The starting design was a 120-residue nanobody against large ribosomal subunit protein eL27y from Arabidopsis thaliana. It sat across strands and loops of the target, with CDR3 lying along the C-terminal stretch.

Target sequence: MVKFLKQNKAVILLQGRYAGKKAVIIKSFDDGTSDRRYGHCLVAGLKKYPSKVIRKDSAKKTAKKSRVKCFIKLVNYQHLMPTRYTLDVDLKEVATLDALKSKDKKVTALKEAKAKLEERFKTGKNRWFFTKLRF

Starting binder: QGQLVESGGGLVQPGGSLRLSCADAGDIFSFYPLAWYRQAPGKERELVARIFGASNPRYADFVKGRFTISRDNAKSTLYLQMNSLKPEDTAMYYCAREEVDEGNGFIGYWGQGTRVTVSA

Predicted complex (target, then binder):
Amino acid sequence: MVKFLKQNKAVILLQGRYAGKKAVIIKSFDDGTSDRRYGHCLVAGLKKYPSKVIRKDSAKKTAKKSRVKCFIKLVNYQHLMPTRYTLDVDLKEVATLDALKSKDKKVTALKEAKAKLEERFKTGKNRWFFTKLRF
Amino acid sequence: QGQLVESGGGLVQPGGSLRLSCADAGDIFSFYPLAWYRQAPGKERELVARIFGASNPRYADFVKGRFTISRDNAKSTLYLQMNSLKPEDTAMYYCAREEVDEGNGFIGYWGQGTRVTVSA
Repeated sequence: MVKFLKQNKAVILLQGRYAGKKAVIIKSFDDGTSDRRYGHCLVAGLKKYPSKVIRKDSAKKTAKKSRVKCFIKLVNYQHLMPTRYTLDVDLKEVATLDALKSKDKKVTALKEAKAKLEERFKTGKNRWFFTKLRF
Repeated sequence: QGQLVESGGGLVQPGGSLRLSCADAGDIFSFYPLAWYRQAPGKERELVARIFGASNPRYADFVKGRFTISRDNAKSTLYLQMNSLKPEDTAMYYCAREEVDEGNGFIGYWGQGTRVTVSA
């Protein structure tokens, strides 16, 4: 159980408004914390996925297609589906517990996470993560 | 990994009801999507319903509100309540535990099936 839910593991949310959306684990709290006495993790995920980019697209068109929208939240282990995929984008300094404590900090964290995820998408790496699930 | 065991199938008249059950001995049942599939003679296996977590069901279009999928994670059991059954619902019904695949679809691991026959 716990071994599936490590930093950089790609997961799928099973409940809530983002059910079916992909996220990556930033930090895990296997034994919980003082205010959440169950296993949970901090995740960053995609609300909206980027579009496919092709080689003949202009730089302007590529930038537009590469846009994402993201979310950052704490999620109970029971509400995550682990996958075998990983995403090694360094979000640890951006998506923090402190960032969730105020609207201003959260907005800043989301903006920075968005930028890092868009940069990774443009490299062509991690295509599985940036493609929505087919139900 | 546990073995999936379906039950509750049988012969029923049009308009009747059946409740299918699926049990899994594995303790990771709650972490995977669960689904019911069916296969009529000479046809391909098709999705009937899928449930994410405890309460996020999704249904094939042909269900049209007649079937209800639910899960009881404490008992490691998946259910399909089938109401207003029609002859075209005649099929072998399979319970499945699902994982994502490389194509961003789902690949299922299913049991032996339980037969449902709807006829006058």

Numbering runs sequentially along each chain and follows no antibody scheme. In CDR3, N104 hydrogen-bonded to the target's K22, W128 and R134 backbone, and V100 rested against target I12, T83, W128 and L133. Binder F52 and F106 met the target's terminal F135, while CDR1 reached its M1 and M81. All structures and binding effects here are model predictions, and experiments might show something different. Each round edited the template, meaning the best design so far.

## Round 1: Positions 33, 57 and 101

The edits were P33A, P57T and D101T. Binder P33 lay against target M81, P57 had no lasting contact, and D101 made a backbone hydrogen bond to target W128. Once they were introduced, the binder was predicted to be neither tighter nor weaker, so the template stayed. A33 only grazed M81, while T101 kept the bond, as a backbone interaction can through a side-chain change.

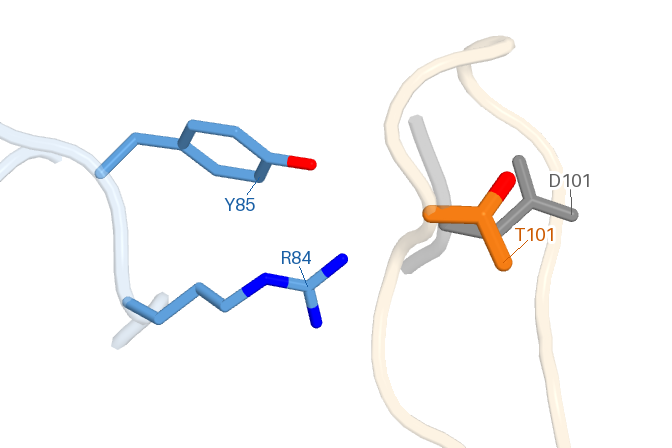
D101T near target R84 and Y85, with the old side chain gray, the new one orange and target residues blue. Here and below, any dashes link polar atoms that lie close in one sampled model; some don't hold up in repeat predictions, and the text doesn't count them.

## Round 2: Positions 58, 99 and 105

R58K, E99W and G105D replaced residues that just brushed the target's F135, M81 and R134, respectively. With these edits, the modelled binder appeared to bind less tightly. It could not be placed reliably, so no contacts explained the loss.

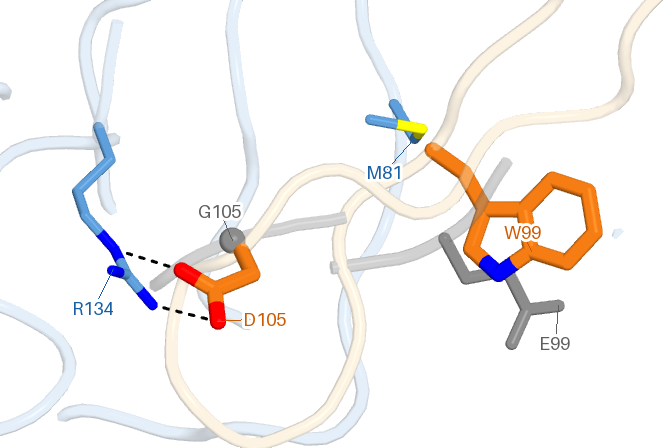
E99W and G105D with target M81 and R134.

## Round 3: Positions 100 and 102

V100Q changed the valine in a largely hydrophobic target patch, and E102M changed a glutamate at the edge of target R84, Y85 and W128. With both introduced, predicted affinity fell. The pose was uncertain, but a polar amide may have suited the valine's site poorly.

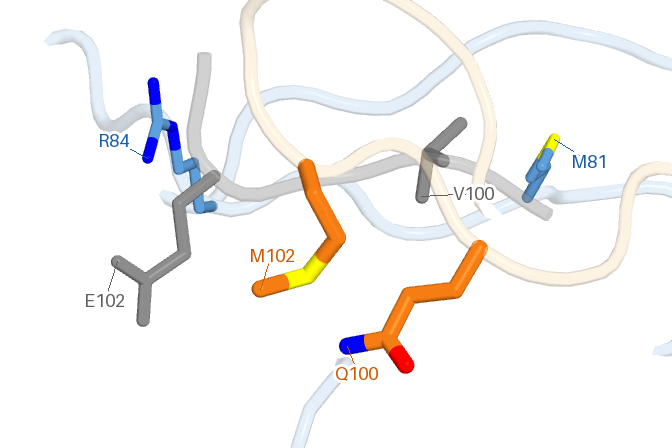
V100Q and E102M with target M81 and R84, the old binder laid onto the new pose.

## Round 4: Positions 31 and 52

F31W and F52Y enlarged two binder rings, the first touching target M1 and the second target L14 and F135. Once they were in place, the design became a weaker binder in the model. No dependable pose emerged, and the added bulk or polarity of either ring could have been responsible.

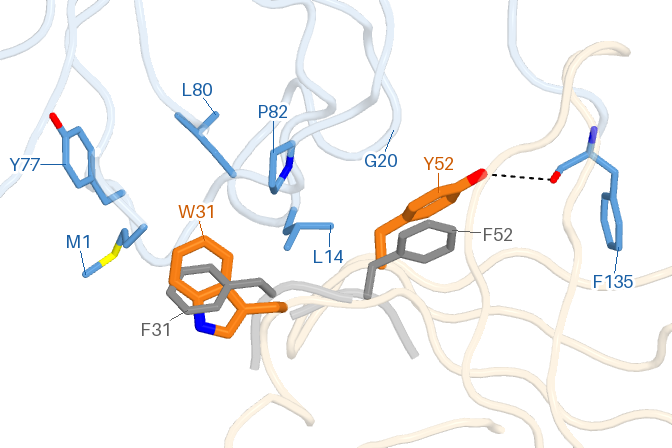
F31W and F52Y among target M1, L14, G20, Y77, L80, P82 and F135.

## Round 5: Positions 32 and 104

This round combined Y32M and N104E. Binder Y32 skimmed target M81, whereas N104, besides its hydrogen bonds, nestled against target W128, T131, K132 and L133. With the pair, the binder was predicted to hold the target less tightly. Its placement was unresolved. Glutamate is longer than asparagine and lacks its amide donor, so it plausibly disrupted those bonds.

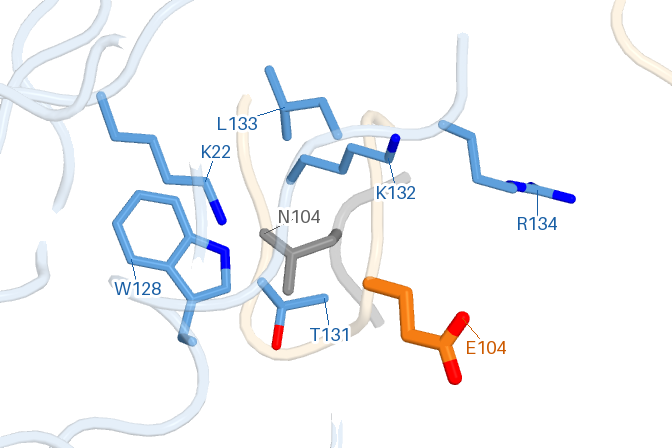
N104E with target K22, W128 and T131 through R134.

## Round 6: Positions 52, 57 and 101

F52L, at the ring touching target L14 and F135, was combined with P57T and D101T from round 1. With these introduced, computed affinity rose sharply, and this design became the template.

L52 kept both contacts, T57 grazed target F135, and T101 retained its backbone bond. Binder N56 now reached F135 too, and binder E102 gained a hydrogen bond to target Y85. The neutral result of round 1 pointed toward F52L, whose smaller side chain may have let CDR2 settle around F135, although P33A in that round blurred the comparison.

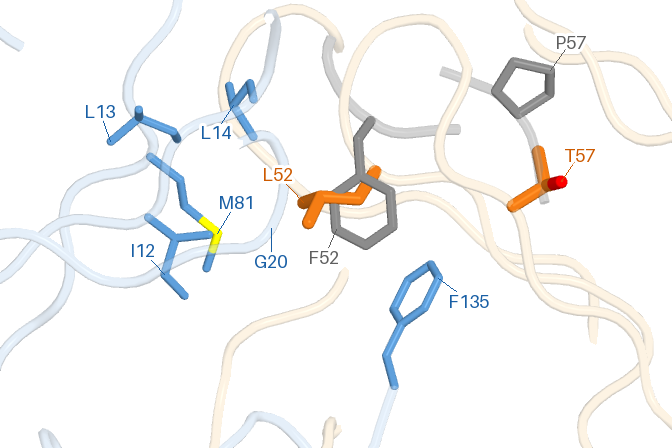
F52L and P57T with target I12, L13, L14, G20, M81 and F135.

## Round 7: Positions 101 and 104

T101D restored aspartate at the backbone bond to target W128, and N104G removed the side chain bonded to target K22 and W128. Once both were made, the design became a far weaker predicted binder. It had no trustworthy pose, but losing the asparagine's bonds and packing seemed the likelier cause.

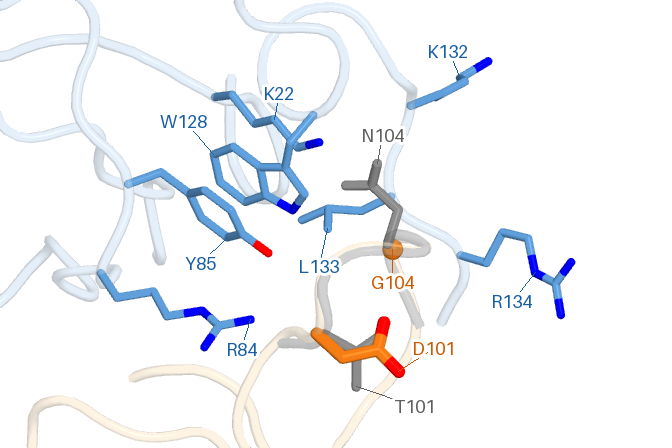
N104G and T101D with target K22, R84, Y85, W128 and K132 through R134.

## Round 8: Positions 52 and 54

L52F reversed the change beside target L14 and F135, and A54P replaced an alanine in slight contact with L14. With these edits, the modelled binder appeared to bind much less tightly.

F52 spread onto target I12, A19 and G20 as well, and P54 met target Q15, but binder R50 and N56 lost F135. Touching more of the target therefore did not help. The larger ring, the rigid proline or both may have shifted CDR2.

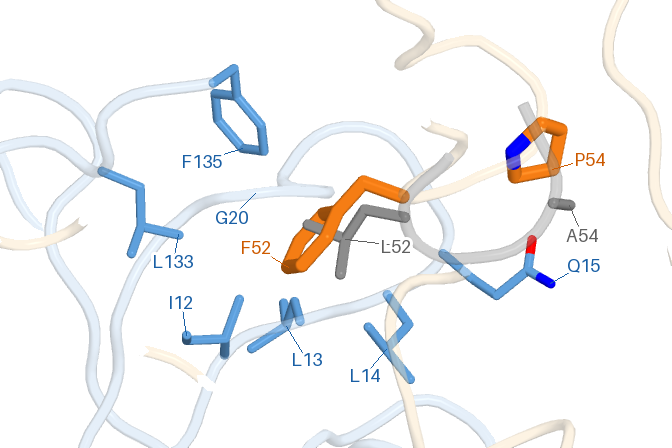
L52F and A54P with target I12 through Q15, G20, L133 and F135.

## Round 9: Positions 53 and 105

G53W and G105K put large side chains on glycines that lightly touched target L14 and R134, respectively. With them introduced, predicted affinity fell steeply. The binding geometry was unclear, though either loop might have needed glycine's small size or backbone freedom.

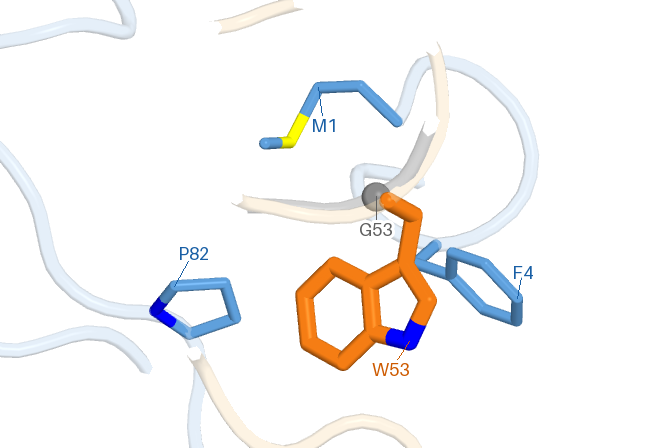
G53W with target M1, F4 and P82, the old binder superimposed on the new pose.

## Round 10: Positions 58 and 104

R58Y changed an arginine that by now lay against target F135, and N104G again removed the amide bonded to target K22 and W128. Once these were introduced, the binder was computed to be much weaker. No reliable contacts could be read, but the edit shared with round 7 strengthened the suspicion that N104 mattered.

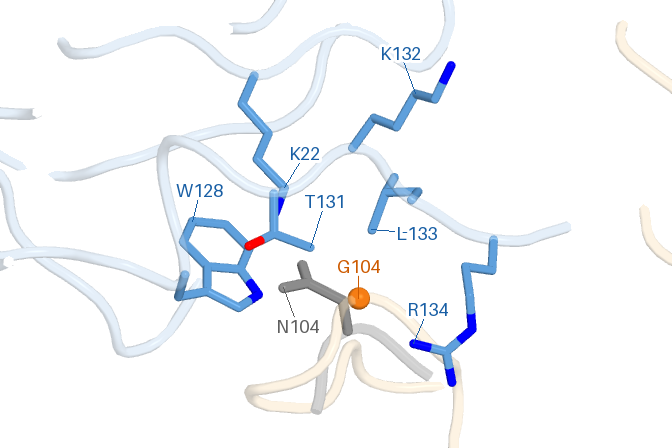
N104G with target K22, W128 and T131 through R134.

## Round 11: Positions 101 and 104 again

T101Y placed a ring at the backbone bond to target W128, and N104T shortened the side chain that reached target K22. With both, the binder appeared in the model to bind far less tightly. Its pose was in doubt. Threonine, though polar, probably could not reproduce the amide's bonds, and the tyrosine may have carried its own cost.

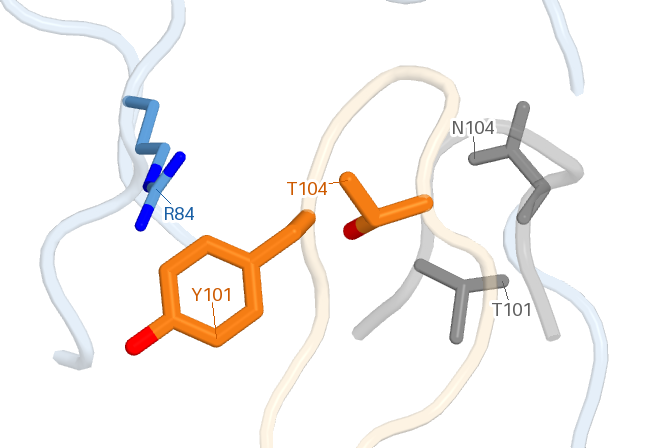
N104T and T101Y with target R84, the old binder overlaid on the new pose.

## Round 12: Positions 56 and 58

N56L and R58K changed two binder residues resting on target F135. With them introduced, predicted affinity rose greatly, and both passed into the template.

Each kept its contact, and L56 also reached target A19. Leucine likely suited this nonpolar surface better than an amide did, but the edits were not separated. R58K had also been part of the loss in round 2, with different companions and another template.

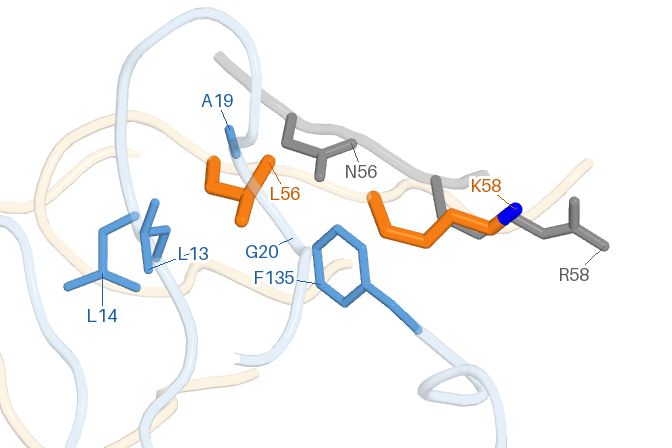
N56L and R58K with target L13, L14, A19, G20 and F135.

## Round 13: Positions 56 and 102

L56F enlarged the leucine on target A19 and F135, and E102I replaced the glutamate hydrogen-bonded to target Y85. Once they were made, the design became a much weaker binder in the prediction.

F56 added target G20, while I102 leaned on target Y85 and W128, keeping the backbone bond to Y85 but losing the side-chain one. That loss, or crowding by the ring, may have outweighed the extra packing and a new salt bridge between binder E99 and target R84.

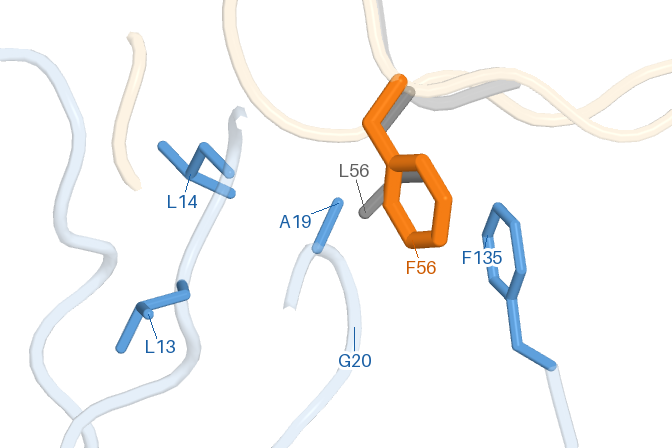
L56F with target L13, L14, A19, G20 and F135.

## Round 14: Positions 33 and 55

P33A trimmed the residue on target M81, and S55R lengthened a serine that hardly reached target L14. With these edits, the binder was predicted to bind more tightly, and it became the template.

R55 lay along target Q15 and hydrogen-bonded to it. A33 largely released M81, while binder Y32 settled onto target M81 and P82. Since P33A had been part of neutral round 1, the arginine's reach was the likelier source of the gain, though CDR1's rearrangement may have contributed.

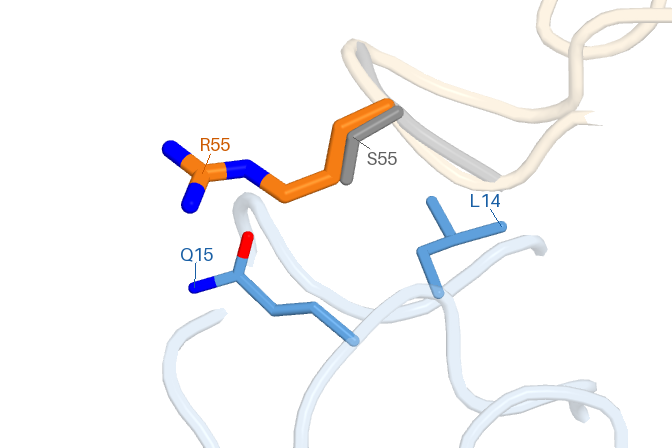
S55R with target L14 and Q15.

## The resulting design and the target's preferences

The best design came from round 14 and carried P33A, F52L, S55R, N56L, P57T, R58K and D101T. It had a confidently modelled interface and was predicted to bind far more tightly than the start.

Final binder: QGQLVESGGGLVQPGGSLRLSCADAGDIFSFYALAWYRQAPGKERELVARILGARLTKYADFVKGRFTISRDNAKSTLYLQMNSLKPEDTAMYYCAREEVTEGNGFIGYWGQGTRVTVSA

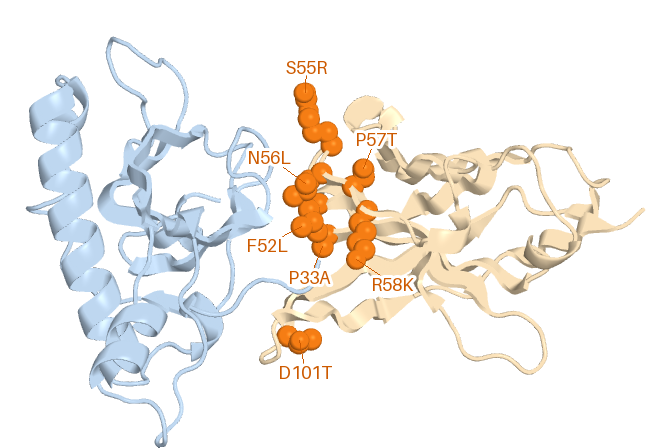
The whole final complex, with the target pale blue, the binder pale orange and side chains that differ from the start as orange spheres.

The predictions favored a binder that surrounded target F135, using leucines at 52 and 56 together with R50, K58 and F106, and that offered target Q15 a long hydrogen-bond donor at 55. In CDR3 they favored hydrophobic V100 against target T83 and W128, acidic E102 paired with target R84 and Y85, and backbone bonds from T101 and G103 to target W128 and R134. Asparagine at binder position 104 had the most consistent support, since every design replacing it lost predicted affinity.

The predictions argued against aromatic rings at binder positions 52 and 56, against replacing V100, E102 or N104, and against large or charged residues in place of G53 and G105. Because the edits always came in groups, each single-position preference remained an inference.